Nanobody variants against a multi-ubiquitin domain-containing protein

The target is a multi-ubiquitin domain-containing protein from Micrococcales, possibly a single domain of it, with this sequence: MADQQTTTNDEFQTTDRGRPNGNVIQIFVNARPHLVDDKEVSYEQVVEFAFPGQAPGADTEYIVTYTRAQHGNESGSLTPTGRIRVKKGTSFAVQITTRS

The binder is a 125-residue nanobody, and the series starts from this design: QVQLQESGGGLVQAGGSLRLSCTTSGFTSSIYAISWFRQAPGEEREFVGAIFIRVGGLAYADSVKGRFTISRDNAKNTFYLQMNSLKTEDTAVYYCAAITSKYRYVFEPSSYDYWGQGTQVTVSS

Here is the predicted structure of the unmutated complex.
């Protein structure tokens, strides 16, 4: 088991009380950590984190699933037009698929 | 295009302080985050910290948290890395770098399109 202190830390984010700006949130996409500056993330953002620089083809689609999202630690799927609220530790899995 | 230039490096005794500057120019309104990286001889570039421009949010590597602080001047074209309680292990070339898209992985040097040329920091015992 890695005995690592995090490279991002809520203890150093001094602006989470009483300030409308200043929060960054660590999430995971295909097990890699990412920082976002908005509590809502889009399908497009998550897909780009997973497969950077890949533009979807006409019949290429990504299956995006999540865990530990929103207040209730919810799991589910994110549709291509969807957005979802994230919190520290929200985790996405992104898989490539093909459909017509 | 975004251009970046570091300054403020030098020789300092352990326990001392030093303040680095990163001056930005060009399409600076497109910057999503400014990050500092460092590279010691024989090592890969290491993430030090970042500021996310829209929200002013800060992130630091564990090795520097509590000792280093990132800030921005009122003109918003210069970013600072205040380094306190310096250790010999902090000796490195320090780089500032910019990401212009919220879609990039901020911890990996390969995600950054714009880099300064670096400034040397040497911490003597």

The site on the target includes the strand residues P33 to V36, the acidic loop pair D37 and D38, and a helix carrying E44, Q45, E48 and F49. Target V24, P52 and the stretch from E11 to R17 also take part. Numbering is sequential along each chain and follows no antibody scheme. All structures and outcomes here are computed, not measured.

Each step edits the incumbent, the best design so far, and is compared with it. Every edit is in one of the binder's three recognition loops, CDR1 to CDR3.

Step 1. Is predicted binding to the target worse or better with R54->L in CDR2?

Prediction: Far worse. Binder R54 forms salt bridges with target D37 and D38 and a hydrogen bond to the D37 backbone. With leucine, the model cannot place the binder reliably. Leucine has no charge or side-chain donor, so the likely cause is that the acidic pair loses its partner.

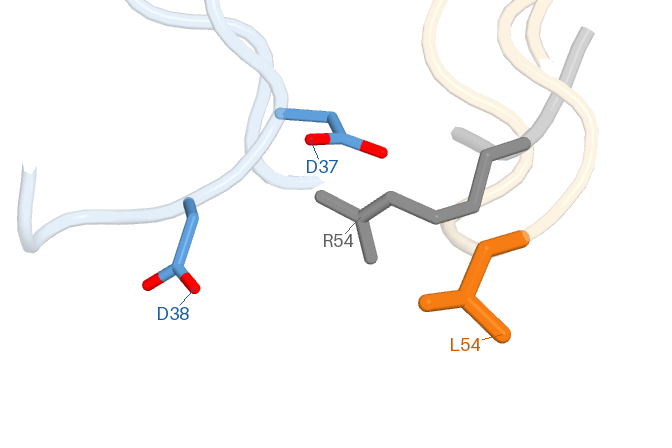
R54->L beside target D37 and D38, with the old side chain gray, the new one orange and target residues blue. Here and below, any dashes link polar atoms that lie close in one sampled model; only those that persist from model to model count as bonds in the text.

Step 2. Does R104->Y in CDR3 bring about stronger modelled binding than that of the incumbent?

Prediction: No, binding weakens greatly. Binder R104 only grazes target F49, yet the tyrosine variant has no dependable docking position. That light contact does not explain so large a loss.

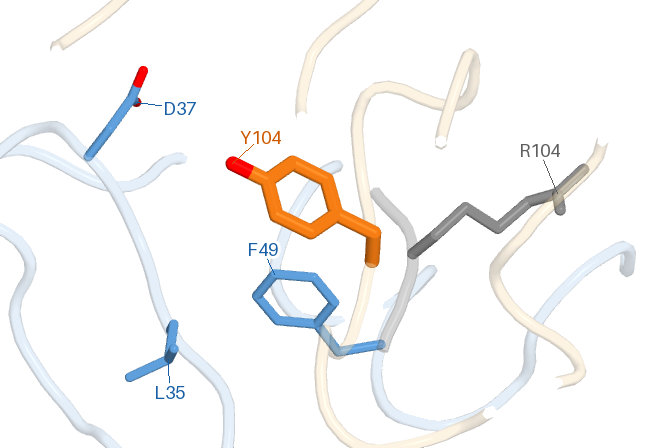
R104->Y overlaid on the earlier pose, with target L35, D37 and F49.

Step 3. Can Y32->R in CDR1 be regarded as beneficial for engagement of the target?

Prediction: No, it is highly detrimental. Binder Y32 lies against target D37 and hydrogen bonds to it, while the arginine variant's placement is uncertain. A positive charge might seem to suit aspartate, but it apparently cannot replace the fit of the ring and its hydroxyl.

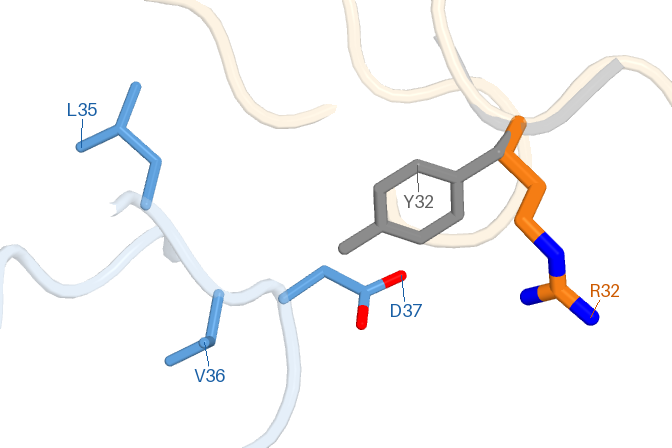
Y32->R overlaid on the earlier pose, with target L35, V36 and D37.

Step 4. Is binding expected to get worse or better with the CDR3 pair Y103->E and F107->Q?

Prediction: Much worse, most likely. Binder Y103 rests on target E44, Q45 and E48, and binder F107 covers target L35. The variant yields no trustworthy complex. Glutamate may be repelled by the acidic helix, and glutamine is a poor partner for leucine, but the two effects cannot be separated.

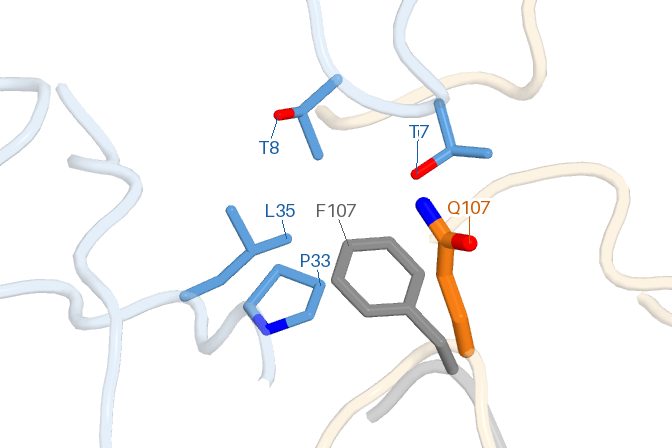
F107->Q overlaid on the earlier pose, with target T7, T8, P33 and L35.

Step 5. Hypothetically, would G57->I in CDR2 with F107->N in CDR3 make this binder worse or better?

Prediction: Far worse. Binder G57 sits lightly against target G22 and V24, binder F107 lies on target L35, and after the edits no clear binding mode emerges. Isoleucine could crowd the loop, and asparagine could leave the target leucine poorly covered. Either or both may be responsible.

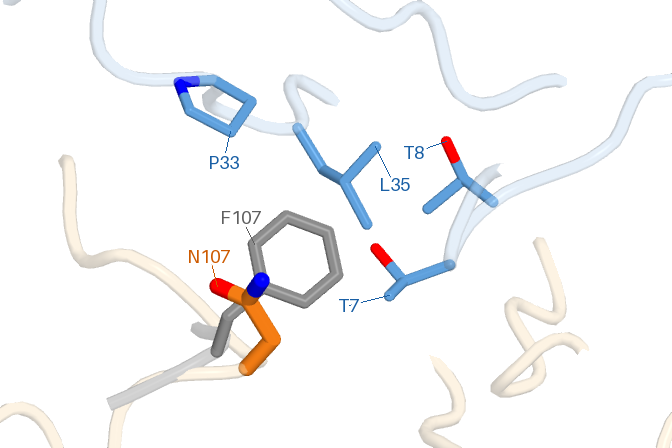
F107->N overlaid on the earlier pose, with target T7, T8, P33 and L35.

Step 6. Is predicted binding worse or better with L58->T in CDR2 and F107->L in CDR3?

Prediction: Better, and both edits are carried forward. Binder L107 contacts target P33 as well as L35, and binder T58 keeps a faint contact with target V24 while brushing T14 and T15. The binder shifts, so that its Y105 gains a hydrogen bond to the target P33 backbone and its V106 loses its packing against target L35. Leucine plausibly suits this nonpolar patch, though neither edit can be credited alone.

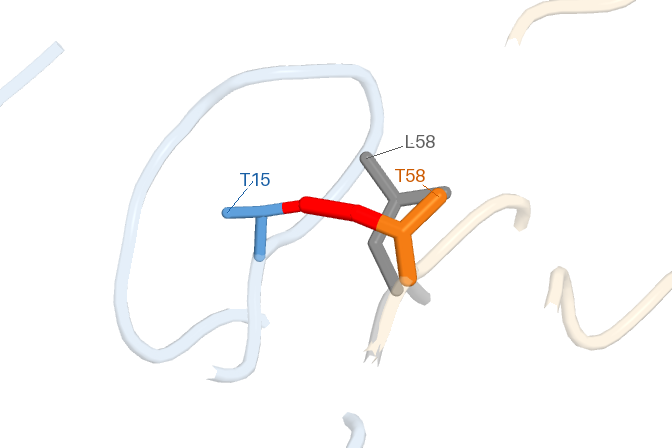
L58->T beside target T15, with the old binder overlaid on the new pose.

Step 7. Does F52->V in CDR2 bring about stronger computed binding than that of the incumbent?

Prediction: No, binding weakens. Binder F52 spans target V24, L35 and D37, whereas valine reaches only the first two. In the shifted pose, binder Y32 trades its hydrogen bond to target D37 for one to the L35 backbone. Binder R54 loses its salt bridge with target D38, and binder K102 its backbone hydrogen bond to target Q45, although binder Y103 gains contact with target F49. The ring probably helps hold the surrounding polar contacts in register.

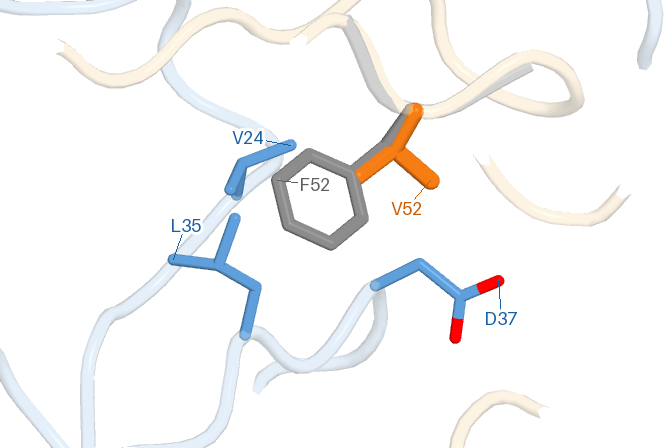
F52->V with target V24, L35 and D37, the old binder overlaid on the new pose.

Step 8. Can G57->V with T58->L, both in CDR2, be regarded as beneficial for engagement?

Prediction: No, the pair is strongly detrimental. Binder G57 and T58 both skim target V24, with the threonine also near target T14 and T15, and the variant cannot be placed with confidence. Leucine at 58 merely restores the starting residue, so suspicion falls on replacing glycine with a branched side chain, as in step 5. Neither step isolates that edit.

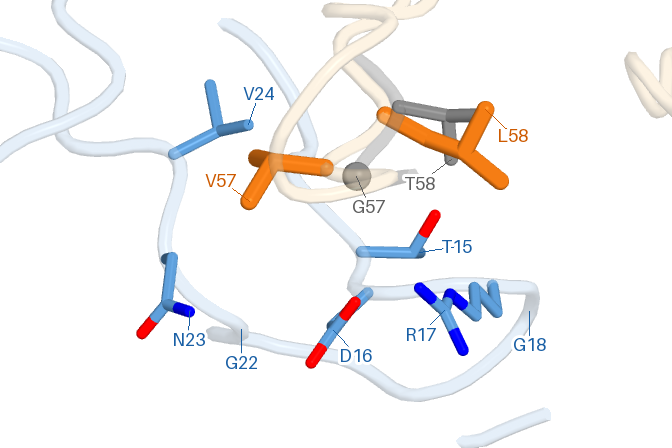
G57->V and T58->L overlaid on the earlier pose, with target T15 to G18 and G22 to V24.

Step 9. Is binding expected to get worse or better with the Y103->A variant in CDR3?

Prediction: Far worse, most likely. The tyrosine lies along target E44, Q45 and E48, and with alanine the model finds no convincing arrangement. Since alanine adds no charge, the result suggests that the ring's broad contact with the helix matters in itself.

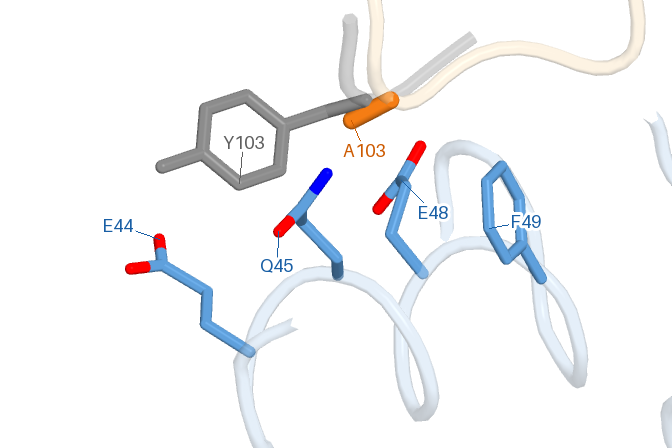
Y103->A beside target E44, Q45, E48 and F49.

Step 10. Hypothetically, would F52->M in CDR2 with L107->W in CDR3 make this binder worse or better?

Prediction: Much worse. Binder F52 contacts target V24, L35 and D37, and binder L107 contacts target P33 and L35. The variant's position is unresolved. Both replacements are hydrophobic, so shape seems to matter around the target leucine: methionine may be too flexible, tryptophan too bulky, or both.

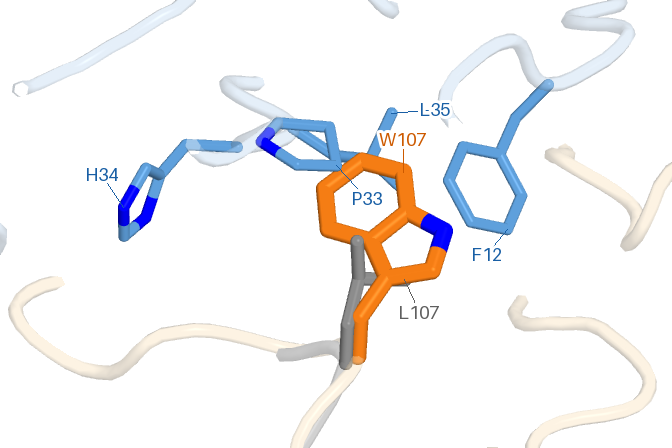
L107->W overlaid on the earlier pose, with target F12, P33, H34 and L35.

Step 11. Is modelled binding worse or better with R54->K and A59->Y in CDR2?

Prediction: Far worse. The pose moves, and lysine hardly reaches target D37, where arginine bridges both D37 and D38 and bonds to the backbone. Binder position 59 contacts target L35 as either alanine or tyrosine. The lost contacts suggest that charge alone cannot replace arginine's forked group of donors, though the tyrosine may share the blame.

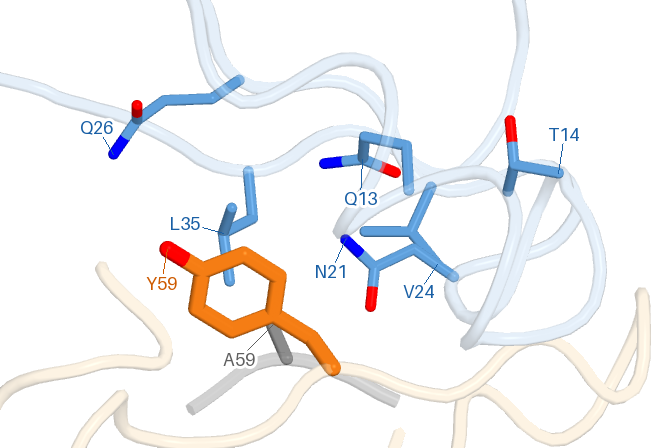
A59->Y among target Q13, T14, N21, V24, Q26 and L35.

Step 12. Does F52->Y in CDR2 with Y105->W in CDR3 bring about stronger predicted binding than that of the incumbent?

Prediction: No, binding weakens sharply. Binder F52 sits on target V24, L35 and D37, while binder Y105 leans on target R32 and H34 and bonds to the P33 backbone. No reliable complex emerges after the edits. The added hydroxyl may be awkward to bury, and tryptophan may not fit where tyrosine does, but their shares are unknown.

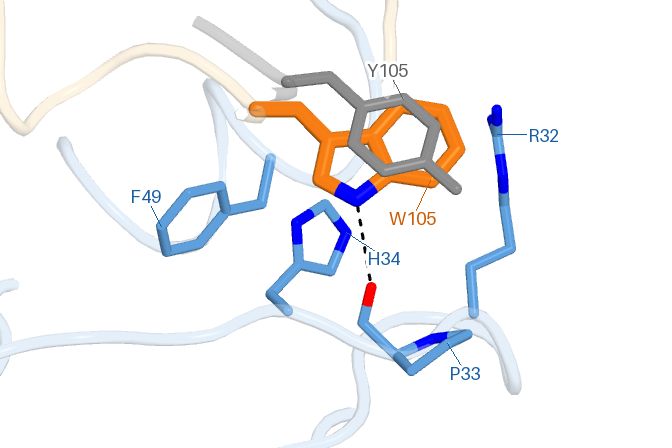
Y105->W beside target R32, P33, H34 and F49.

Step 13. Can G56->D with A59->Y, both in CDR2, be regarded as beneficial for engagement?

Prediction: No, the pair is roughly inconsequential, and the incumbent stays. Binder position 56 has no consistent target contact before or after. The pose shifts, and binder Y59 keeps alanine's contact with target L35 while adding a hydrogen bond to target Q26. An extra bond evidently does not guarantee a better design.

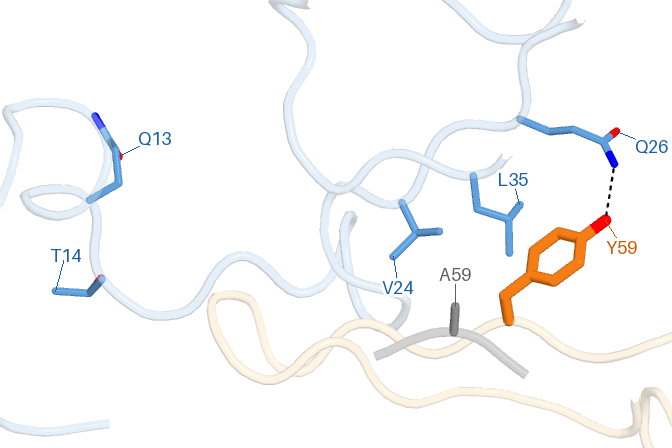
A59->Y among target Q13, T14, V24, Q26 and L35.

Step 14. Is binding expected to get worse or better with G56->D alone?

Prediction: Better, most likely, and the edit is kept. The binder shifts, and aspartate comes just within reach of target R17, where glycine has no stable partner. Opposite charges may help, though the contact is too slight to be a firm explanation. Comparison with step 13 suggests that A59->Y cancels this gain.

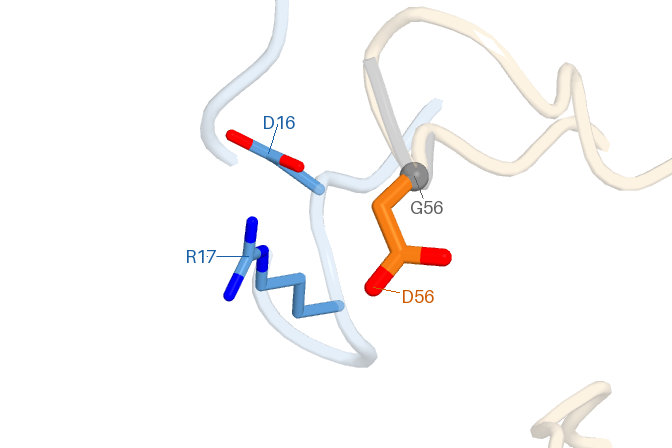
G56->D near target D16 and R17.

Step 15. Hypothetically, would Y105->L in CDR3 make this binder worse or better?

Prediction: Better, and this variant becomes the incumbent. Going into this step, binder Y105 rests against target R32 and H34. Leucine keeps target H34, gives up R32 and gains F49 and P52. A compact nonpolar side chain appears to fit that hydrophobic patch better than the longer, polar-tipped ring.

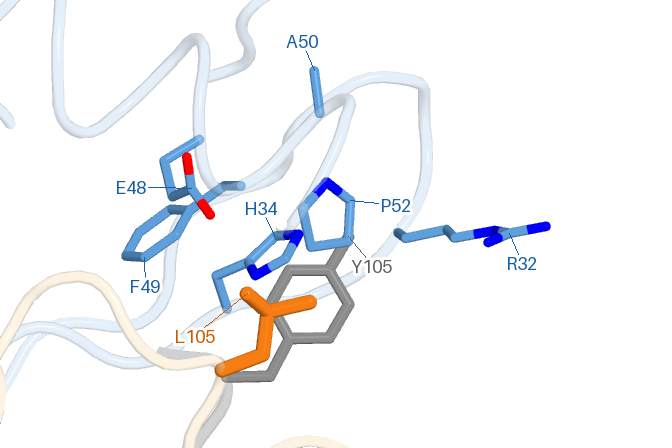
Y105->L among target R32, H34, E48, F49, A50 and P52.

Step 16. Is predicted binding worse or better with V106->E in CDR3?

Prediction: Worse. Valine makes only glancing contact with target L35, while glutamate lies against target H34 and L35 and hydrogen bonds to the L35 backbone. Binder E108 also gains a salt bridge with target R32. These added contacts do not explain the loss, which may reflect the cost of partly burying a charge.

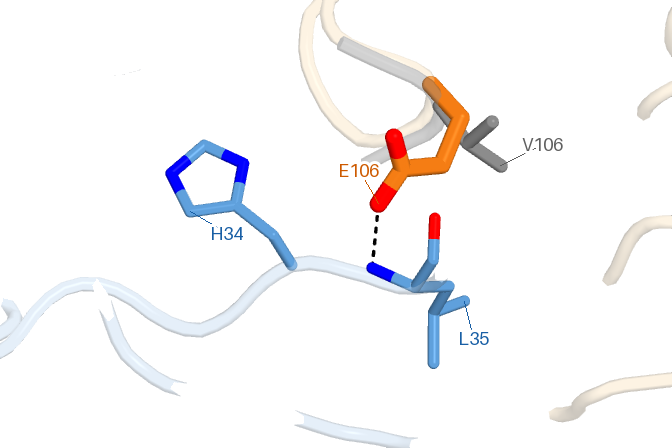
V106->E beside target H34 and L35.

The best design overall is that of step 15, which carries G56->D, L58->T, Y105->L and F107->L. It has a confidently modelled interface and is predicted to bind far better than the start.

Its sequence is: QVQLQESGGGLVQAGGSLRLSCTTSGFTSSIYAISWFRQAPGEEREFVGAIFIRVDGTAYADSVKGRFTISRDNAKNTFYLQMNSLKTEDTAVYYCAAITSKYRLVLEPSSYDYWGQGTQVTVSS

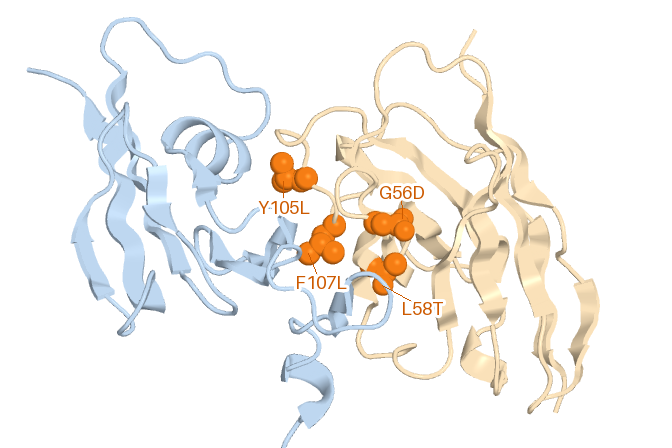
The whole final complex, with the target pale blue, the binder pale orange and side chains that differ from the start as orange spheres.

What does this target want from a binder? At the target's acidic loop, the predictions favor binder R54 bridging D37 and D38, with binder Y32 hydrogen bonding to the first of these. Around target L35 they favor nonpolar side chains of particular sizes: binder F52, A59 and L107. They also favor binder Y103 against the target helix and binder L105 against target H34, F49 and P52.

Toward the target's N-terminal stretch, the predictions favor binder D56, G57 and T58, although only the aspartate is tested alone. In the final model, binder T58 and Y60 form backbone hydrogen bonds with target T15 and Q13 respectively, and binder F47 and L107 meet target F12.

The predictions argue against replacing binder Y32, R54, Y103 or even the lightly engaged R104, against shrinking binder F52, and against tyrosine at 59 or glutamate at 106. On the weaker evidence of paired edits, they also discourage branched residues at binder position 57, tryptophan at 105, and polar or very bulky residues at 107.